Binder edits against a plant phosphoglycerate mutase

The target is phosphoglycerate mutase from Embryophyta: MELKNQYWVLRHGRSKPNERGLIVSHLSNGVLEEHALSSEGVKQAQEAGYQLIKELAIINFPLEKVRIYCSPFSRTVDTAKAVAEVLKINPSQIQYSEHLRERYFGPDLELKSHEHYPEIWALDEYDSLVGPAGGESVADVAARLAKIIEQIETDCQGFAVVVVSHGDPLQIFQTIIKAAVSGVANYLRDGANYDHLVLSKHRTYALQTGELRRIP

The starting minibinder is: MKFYTQEELEAMSSEELLPLIMVFRKELPRAKREGNSGPVEAQLMLLYHIRARKKYGDPDYPF

Folding the sequences together gives this model.
């Protein structure tokens, strides 16, 4: 499969939940201002903006053809706005999608210590088609990411697309894009059949907070 | 059922630890019904962290 746009992924900068060691994964919590970026996270987002300008200049790509798609979570909104400010893009042009939201880890893990992440990692490697109780599996996230990728490819052709999201969604985003582009599997089609062996490896594509990465 | 010391778990590979995690997860509902899930929960937390360290060895993740 060949994508019509050039893609960058951006994990939100360091956030207040990161500093507090808390899992904030439900939409109702993620949109709260108390779970927004830290001051360090704002600086990371600004640095990602400067990195993007430099990378676009190297390939002679016009800033007017940059499009930003963003999770509605406060920490990703703050990140996207900082990048837009650096690029001199009007923040009203940022496109928000719930499909880019953080992976929901379920009610038992919501607002719990981040020390539960190793549990999620073990479950994903055992069966990435099954999620934590009441939460999303890797496959569930892959399916909704395929929808936003389809939307972007319908909306845009020949653009530099920046996808501002979270750790797990961006790991999965990279997984399904690489599979589709390489011809291993078309996970971007509606009703795709997800292979556990491919999806279980999504942490190969882990990002640090504020990390901007051109993909595939 | 056998509970493992940290030293015994550290001697196991991440591939060996994953099936063991699933054994303890399977026992957890019974332990909860019997009102004594603490030891199983403690074992699982140790298993999760040791396996993650062996597999990823990456301090950049949120703990």
């Amino acid at each position: 499969m060949e994508l019509k746009n050039q893609y960058w992924v951006l994990r939100h900068g360091r956030s207040k939940p990161n500093e507090r060691g808390l899992i904030v994964s439900h939409l109702s919590n993620g949109v709260l201002e108390e779970h927004a970026l830290s001051s360090e996270g704002v600086k990371q987002a600004q640095e990602a903006g400067y990195q993007l300008i430099k990378e676009l200049a190297i390939i002679n790509f016009p800033l007017e053809k940059v499009r930003i798609y963003c999770s509605p979570f406060s920490r990703t909104v703050d990140t996207a706005k900082a990048v837009a400010e650096v690029l001199k893009i009007n923040p009203s042009q940022i496109q928000y999608s719930e499909h880019l939201r953080e992976r929901y880890f379920g009610p038992d893990l919501e607002l719990k210590s981040h020390e539960h992440y190793p549990e999620i990692w073990a479950l994903d490697e055992y069966d990435s088609l099954v999620g934590p109780a009441g939460g999303e599996s890797v496959a569930d996230v892959a399916a909704r990411l395929a929808k936003i990728i389809e939307q972007i490819e319908t909306d845009c052709q020949g653009f530099a697309v920046v996808v501002v999201s979270h750790g797990d969604p961006l790991q999965i985003f990279q997984t399904i894009i690489k599979a589709a582009v390489s011809g291993v599997a078309n996970y971007l089609r509606d009703g795709a059949n997800y292979d556990h062996l491919v999806l279980s490896k999504h942490r190969t594509y882990a990002l640090q907070t504020g990390e901007l990465r051109r993909i595939p | 059922m056998k509970f493992y010391t940290q030293e015994e778990l550290e001697a196991m590979s991440s591939e060996e630890l994953l099936p063991l995690i699933m054994v303890f997860r399977k026992e957890l509902p019974r332990a909860k019904r019997e009102g004594n899930s603490g030891p199983v929960e403690a074992q699982l937390m140790l298993l999760y962290h040791i396996r993650a360290r062996k597999k990823y060895g990456d301090p950049d993740y949120p703990f």

All structures and binding changes here are computational predictions, not measurements.

Each design is compared with the reference, the best binder so far, beginning with the starting sequence. In predicted binding, is R25H/K55H/Y56W/F63V an improvement or a regression? Result: a large regression, so the reference stays. The binder's R25 and K55 form salt bridges with the target's E119 and E125, and the mostly neutral histidines keep neither, though H55 hydrogen bonds to E125. W56 preserves the tyrosine's contacts, while V63 lies against target Y117 instead of H114. The lost charge pairing is a plausible cause.

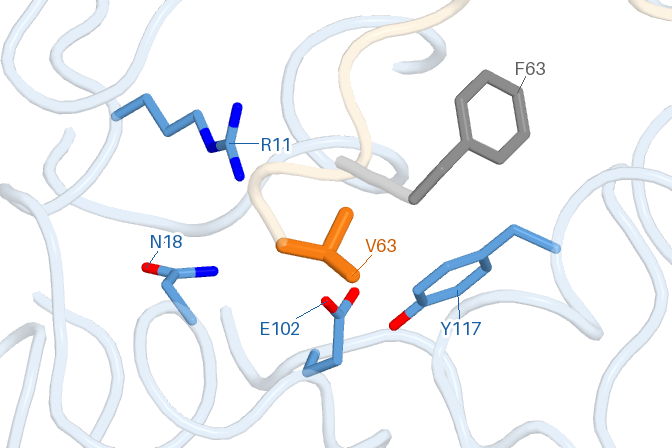
F63V near target N18 and Y117, with the old binder laid onto the new pose, the old side chain gray, the new one orange and target residues blue. Throughout, dashed lines are the polar contacts of just the one model drawn; only those that persist from model to model count as bonds in the text.

After Y56F/F63I, is the binder predicted to hold the target more or less avidly? Result: apparently neither, and the edits are dropped. In the binder's third helix, F56 still rests on target W121 and R203 but lacks the hydroxyl that bonds to E125. At the tail's end, I63 adds backbone hydrogen bonds to target R11 and H12 and wider packing around N18. Either these changes matter little or they cancel.

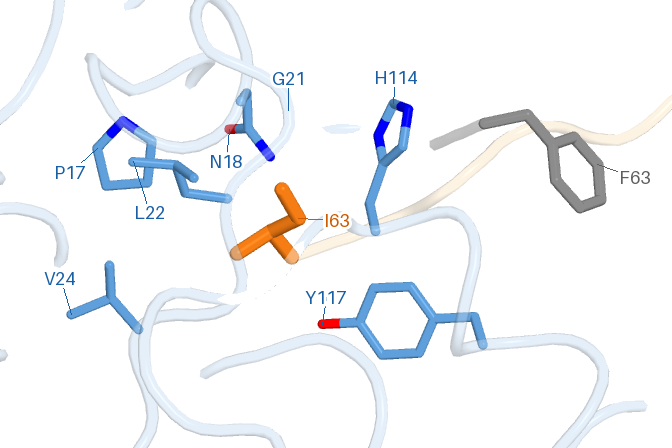
F63I among target P17, N18, L22, H114 and Y117, with the old binder laid onto the new pose.

Can M45Y/Y56E out-bind the reference in the model? Result: no, it falls short and is discarded. Binder Y45 gains a hydrogen bond to target E115, which methionine only grazes. E56 forms a salt bridge with target R203 but gives up the packing on W121 and the bond to E125. The new polar contacts may be poor compensation for an aromatic ring.

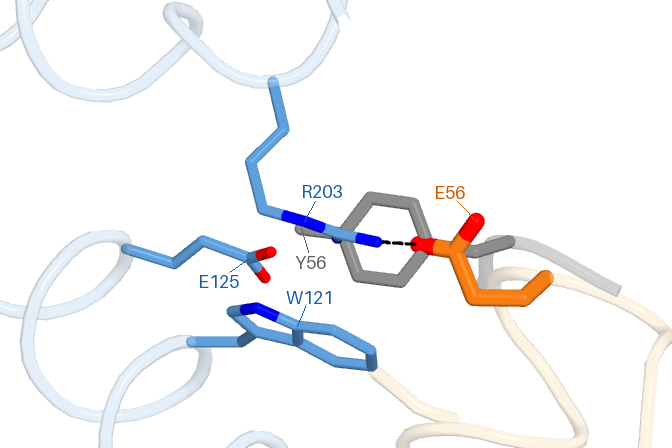
Y56E beside target W121, E125 and R203.

Does predicted binding rise after M22E/Y61P? Result: no, it falls sharply, and the reference stands. M22, in the binder's second helix, normally lies against target Y126, and the tail's Y61 against W121. The variant cannot be placed reliably, so its contacts are unknown. A charge on a hydrophobic contact and a proline restricting the tail could each be costly.

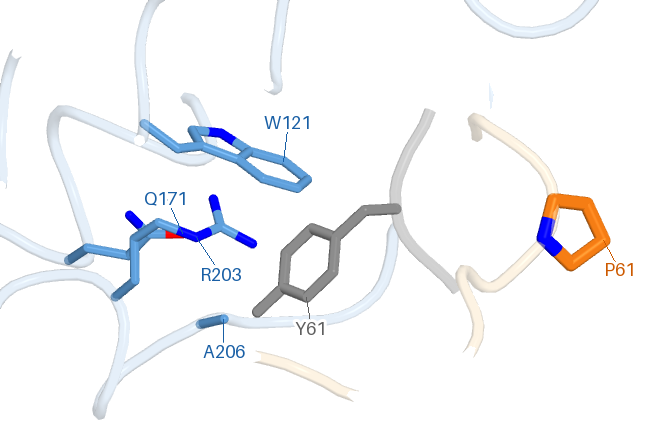
Y61P near target W121 and R203, with the variant laid onto the earlier design's pose.

Is L18M/Y48D a predicted improvement or a regression? Result: a large regression, and neither edit is kept. In the reference, binder L18 meets target A122, E125 and Y126, while binder Y48 covers P118, E119 and A122. Again no trustworthy bound arrangement emerges. Aspartate would remove a broad ring and bring negative charge near E119, making it the likelier culprit, though L18M may contribute.

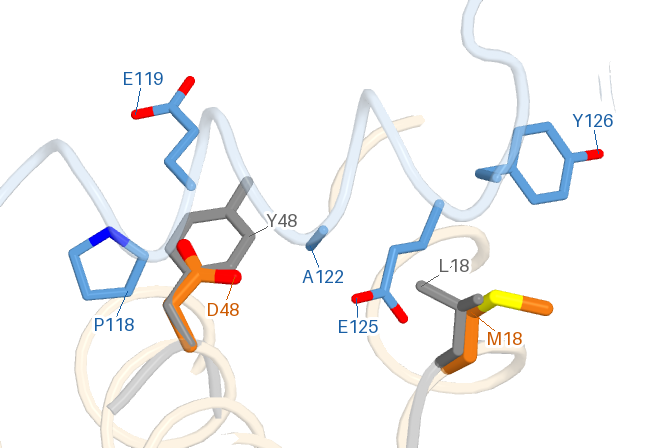
L18M/Y48D near target P118, E119, A122, E125 and Y126, with the variant laid onto the earlier design's pose.

After M45F/K55R, is binding expected to be more or less avid? Result: more avid, it seems, and this design becomes the reference. Binder F45 only brushes target E115, much as methionine does. R55 retains lysine's packing and salt bridge with target E125. Arginine's broad charged group may suit that carboxylate better, but the nearly unchanged contacts do not show which edit helps.

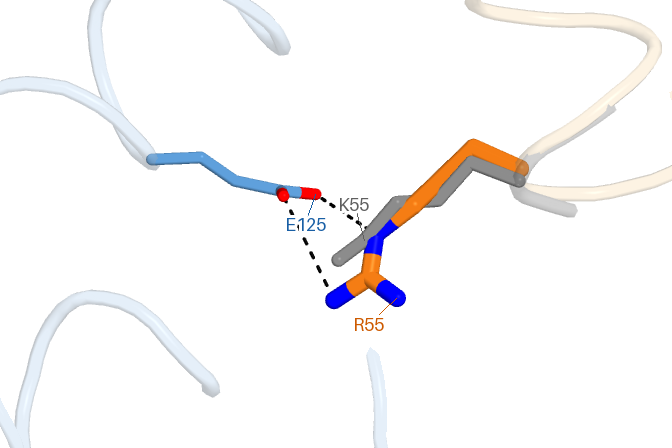
K55R beside target E125.

Can R25Y/Y48I/D60E/F63K beat the reference in predicted binding? Result: no, it falls far short and is set aside. Binder Y25 touches target E119 without arginine's salt bridge, and the smaller I48 no longer reaches A122. E60 remains peripheral, while K63 brings positive charge close to target R14. Binder H49 and A52 also lose packing, suggesting that the third helix sits less snugly.

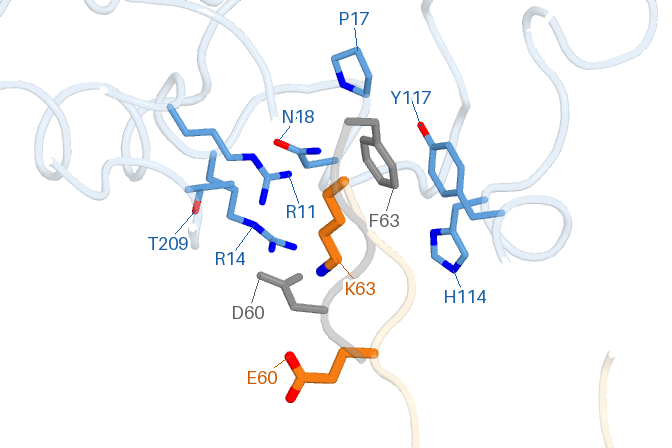
F63K/D60E near target R11, R14, N18 and T209.

Determine whether modelled binding rises after R25W/P59V/D60H/F63W. Result: no, it drops steeply, leaving the reference in place. Binder W25 keeps contact with target L123 but cannot pair with the charge of E119. In the tail, V59 scarcely reaches target W121, H60 has no lasting partner, and W63 loses the backbone bonds to R11 and H12. Both the missing salt bridge and a looser tail could contribute.

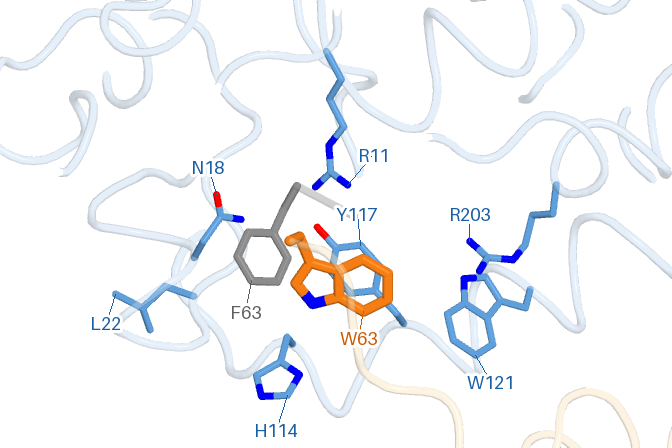
F63W near target R11, N18, H114 and Y117.

In computed binding, is Y61A/P62W an improvement or a regression? Result: neither; it performs on par and is not adopted. In the current reference, binder Y61 spreads over target H114, Y117, P118 and W121, with a backbone bond to R11. Alanine gives all that up, but W62 packs against P118 and W121. A ring at the next position may be standing in for the lost one.

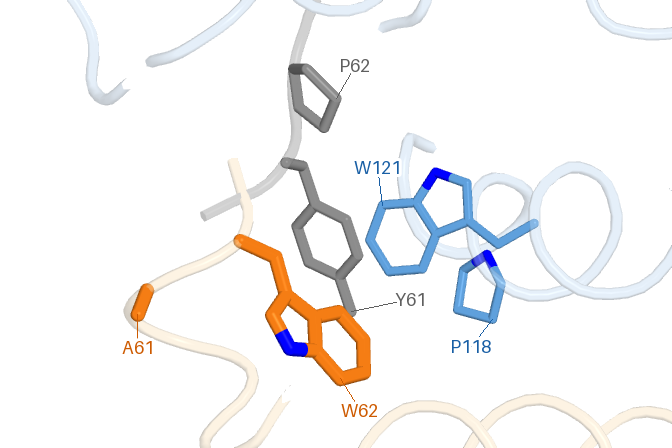
Y61A/P62W near target P118 and W121, with the old binder laid onto the new pose.

After P59Y/F63G, does the model have the binder holding on more or less avidly? Result: more avidly, and both edits are carried forward. Binder Y59 offers an aromatic ring to target W121, where proline also packs. G63 sheds phenylalanine's packing but keeps a backbone bond to target H12, and binder Y61 gains contact with E115. The tail may settle better with its bulk moved from the tip toward W121.

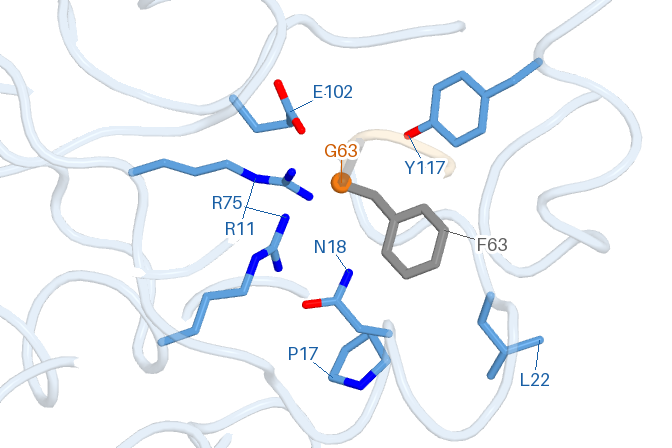
F63G near target R11, P17, N18 and Y117.

Is M22Y/Y59Q predicted to out-bind this reference? Result: no, it falls well short and is dropped. Binder Y22 still contacts target Y126, as methionine does. Q59 trades packing on target W121 for a hydrogen bond to R203. Losing that nonpolar contact may be the cost, although a rigid ring at binder position 22 could also fit less well.

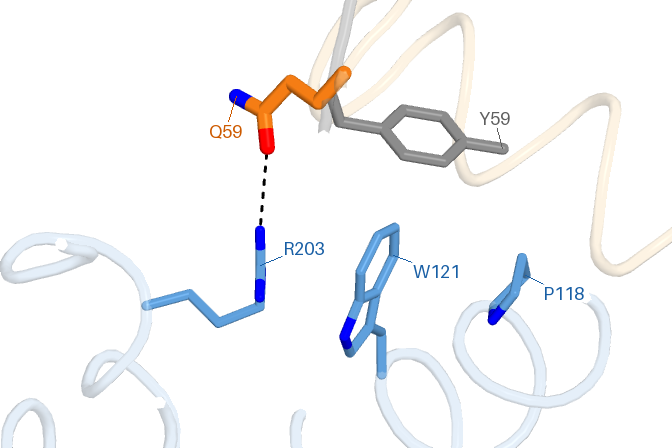
Y59Q near target P118, W121 and R203.

Determine whether predicted binding rises after Q6E/Q43N/L47M/D60E. Result: yes, it rises, and this design becomes the reference. Binder positions 6, 43 and 47, in the first and third helices, make no persistent target contact before or after. E60 only skims target R203, Q208 and T209, a contact as faint as aspartate's. The contacts do not explain the gain.

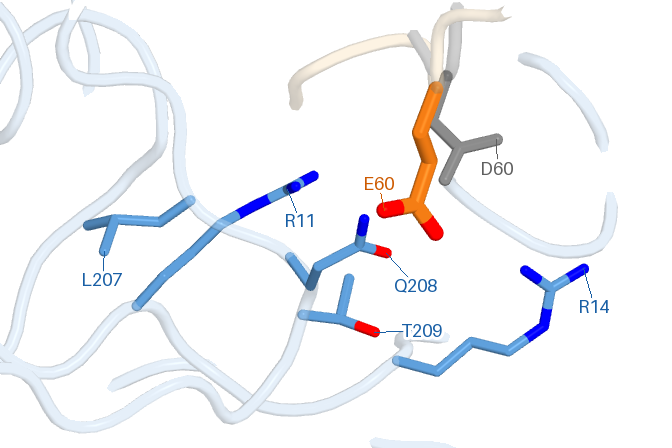
D60E near target R11, R14, Q208 and T209.

Does Y56Q/Y61W improve or worsen predicted binding? Result: it worsens it greatly, so the reference holds. Binder W61 keeps the tyrosine's contacts and adds a hydrogen bond to target H114 and packing on W121. Q56 bonds to target R203 but loses the contacts with W121 and E125. As with Y56E, the missing ring at 56 is a reasonable suspect.

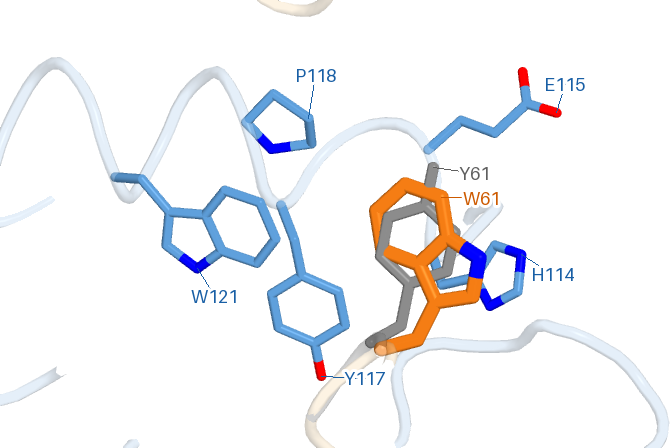
Y61W among target H114, E115, Y117, P118 and W121.

After Y48M/R51E/Y56F/Y59D, should binding be more or less avid? Result: far less avid, by prediction, and the edits are discarded. No dependable pose is found. The edits remove the binder's rings at 48 and 59, which cover target P118 and W121, and reverse the charge of binder R51, a salt-bridge partner of E125. Repulsion and lost packing probably matter more than Y56F, which appears in an earlier tie.

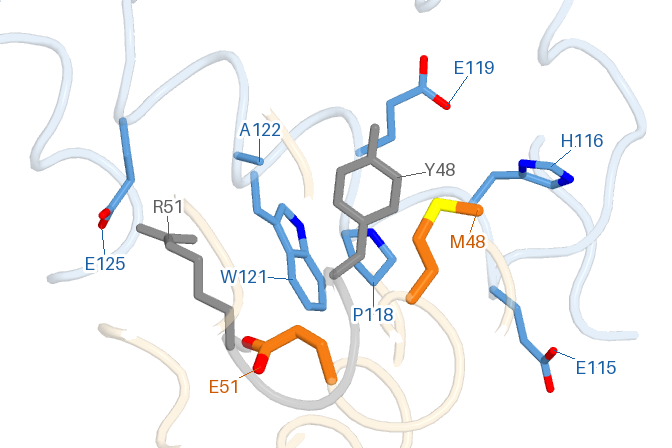
Y48M/R51E near target P118, E119, A122 and E125.

Can R51M/R55E/Y59L/Y61I out-bind the reference in the model? Result: no, it trails by a wide margin and is not kept. Both binder arginines lose their salt bridges to target E125: M51 merely packs there, and E55 sets like charges together. L59 leaves target W121, while I61 retains only its packing on H114 and Y117. Charge matching and tail packing seem to suffer together.

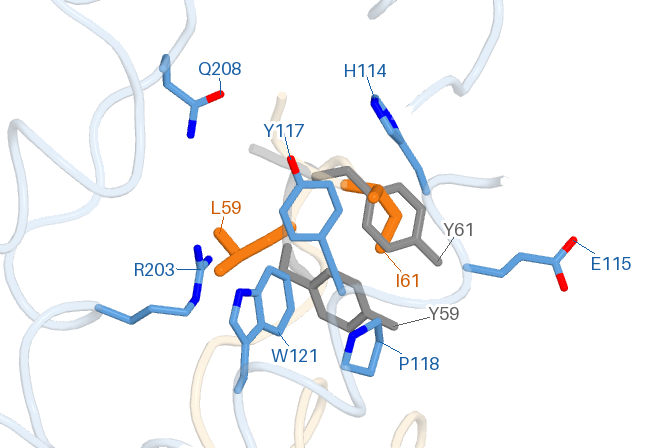
Y59L/Y61I near target H114, Y117, W121 and R203.

Does computed binding rise after R25F/Y48Q? Result: no, it falls sharply, and the reference is unchanged. Binder F25 lies against target E119 and L123 but offers no charge. Q48 still meets target P118 and E119 yet misses A122, as isoleucine does. This suggests that staying in contact is not enough without arginine's charge or tyrosine's reach.

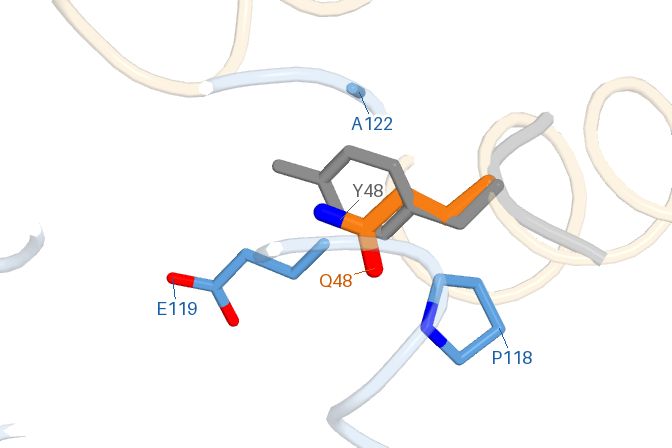
Y48Q beside target P118, E119 and A122.

In predicted binding, is Y56E/Y61S an improvement or a regression? Result: a large regression, and both edits are dropped. Binder E56 has no stable partner this time, not even target R203. S61 keeps the backbone bond to target R11 but packs only against Y117. With no replacement ring nearby, the surface from H114 to W121 probably loses too much cover.

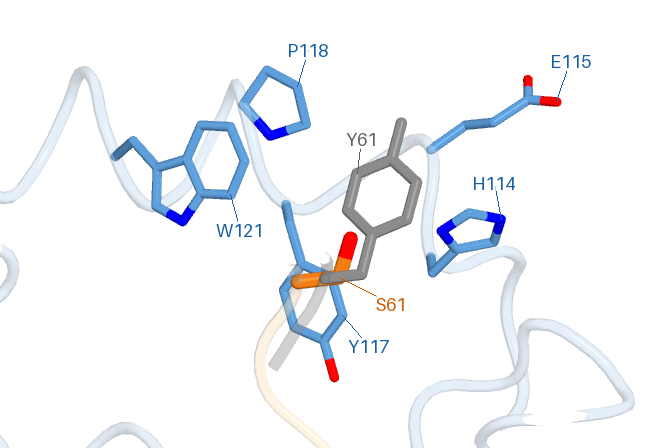
Y61S near target H114, E115, Y117, P118 and W121.

After M22I/Y59P, is the binder expected to bind more or less avidly? Result: less avidly, it seems, so the reference stays. Binder I22 still meets target Y126 and the restored P59 still meets W121, but binder Y61 loses its contact with E115. Flexible methionine and broad tyrosine may fit these partners better, though their effects cannot be separated.

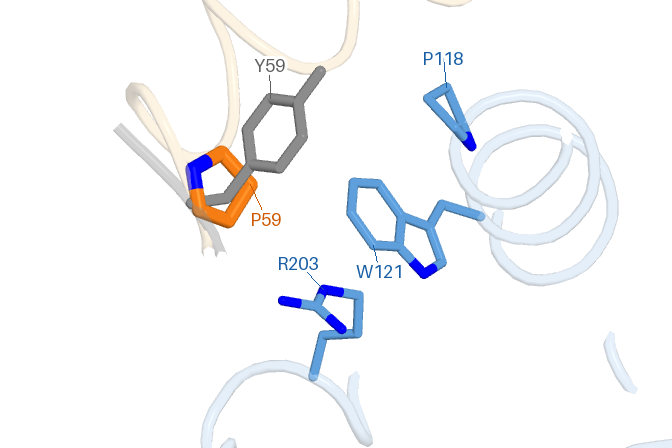
Y59P near target P118, W121 and R203.

The best design overall carries Q6E/Q43N/M45F/L47M/K55R/P59Y/D60E/F63G and is predicted, with a confidently modelled interface, to bind far better than the start: MKFYTEEELEAMSSEELLPLIMVFRKELPRAKREGNSGPVEANLFLMYHIRARKRYGDYEYPG

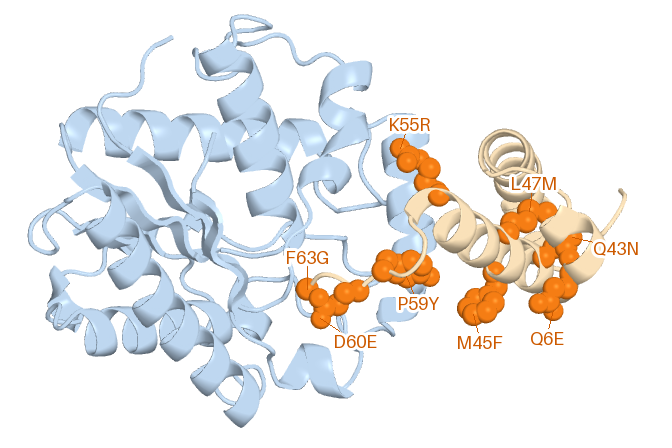
The whole final complex, with the target pale blue, the binder pale orange and side chains that differ from the start as orange spheres.

The predictions favor a binder that covers the target's helical surface from H114 to Y126 with nonpolar side chains and matches its glutamates with positive charge. That means arginine at binder position 25 for target E119, and at 51 and 55 for E125. Binder Y48 covers target P118 and A122, binder L18 and M22 meet Y126, and binder H49 and A52, never edited, sit against P118.

Around target W121, the predictions favor rings at binder positions 56 and 59, with another at 61, or perhaps 62, near P118. Position 63 needs no side chain, since glycine's backbone reaches target R11 and H12. They disfavor acidic residues facing E119 or E125, neutral replacements for the arginines, and trading ring packing on W121 for a polar contact with R203. Because every design combines edits, these preferences for individual positions remain inferences.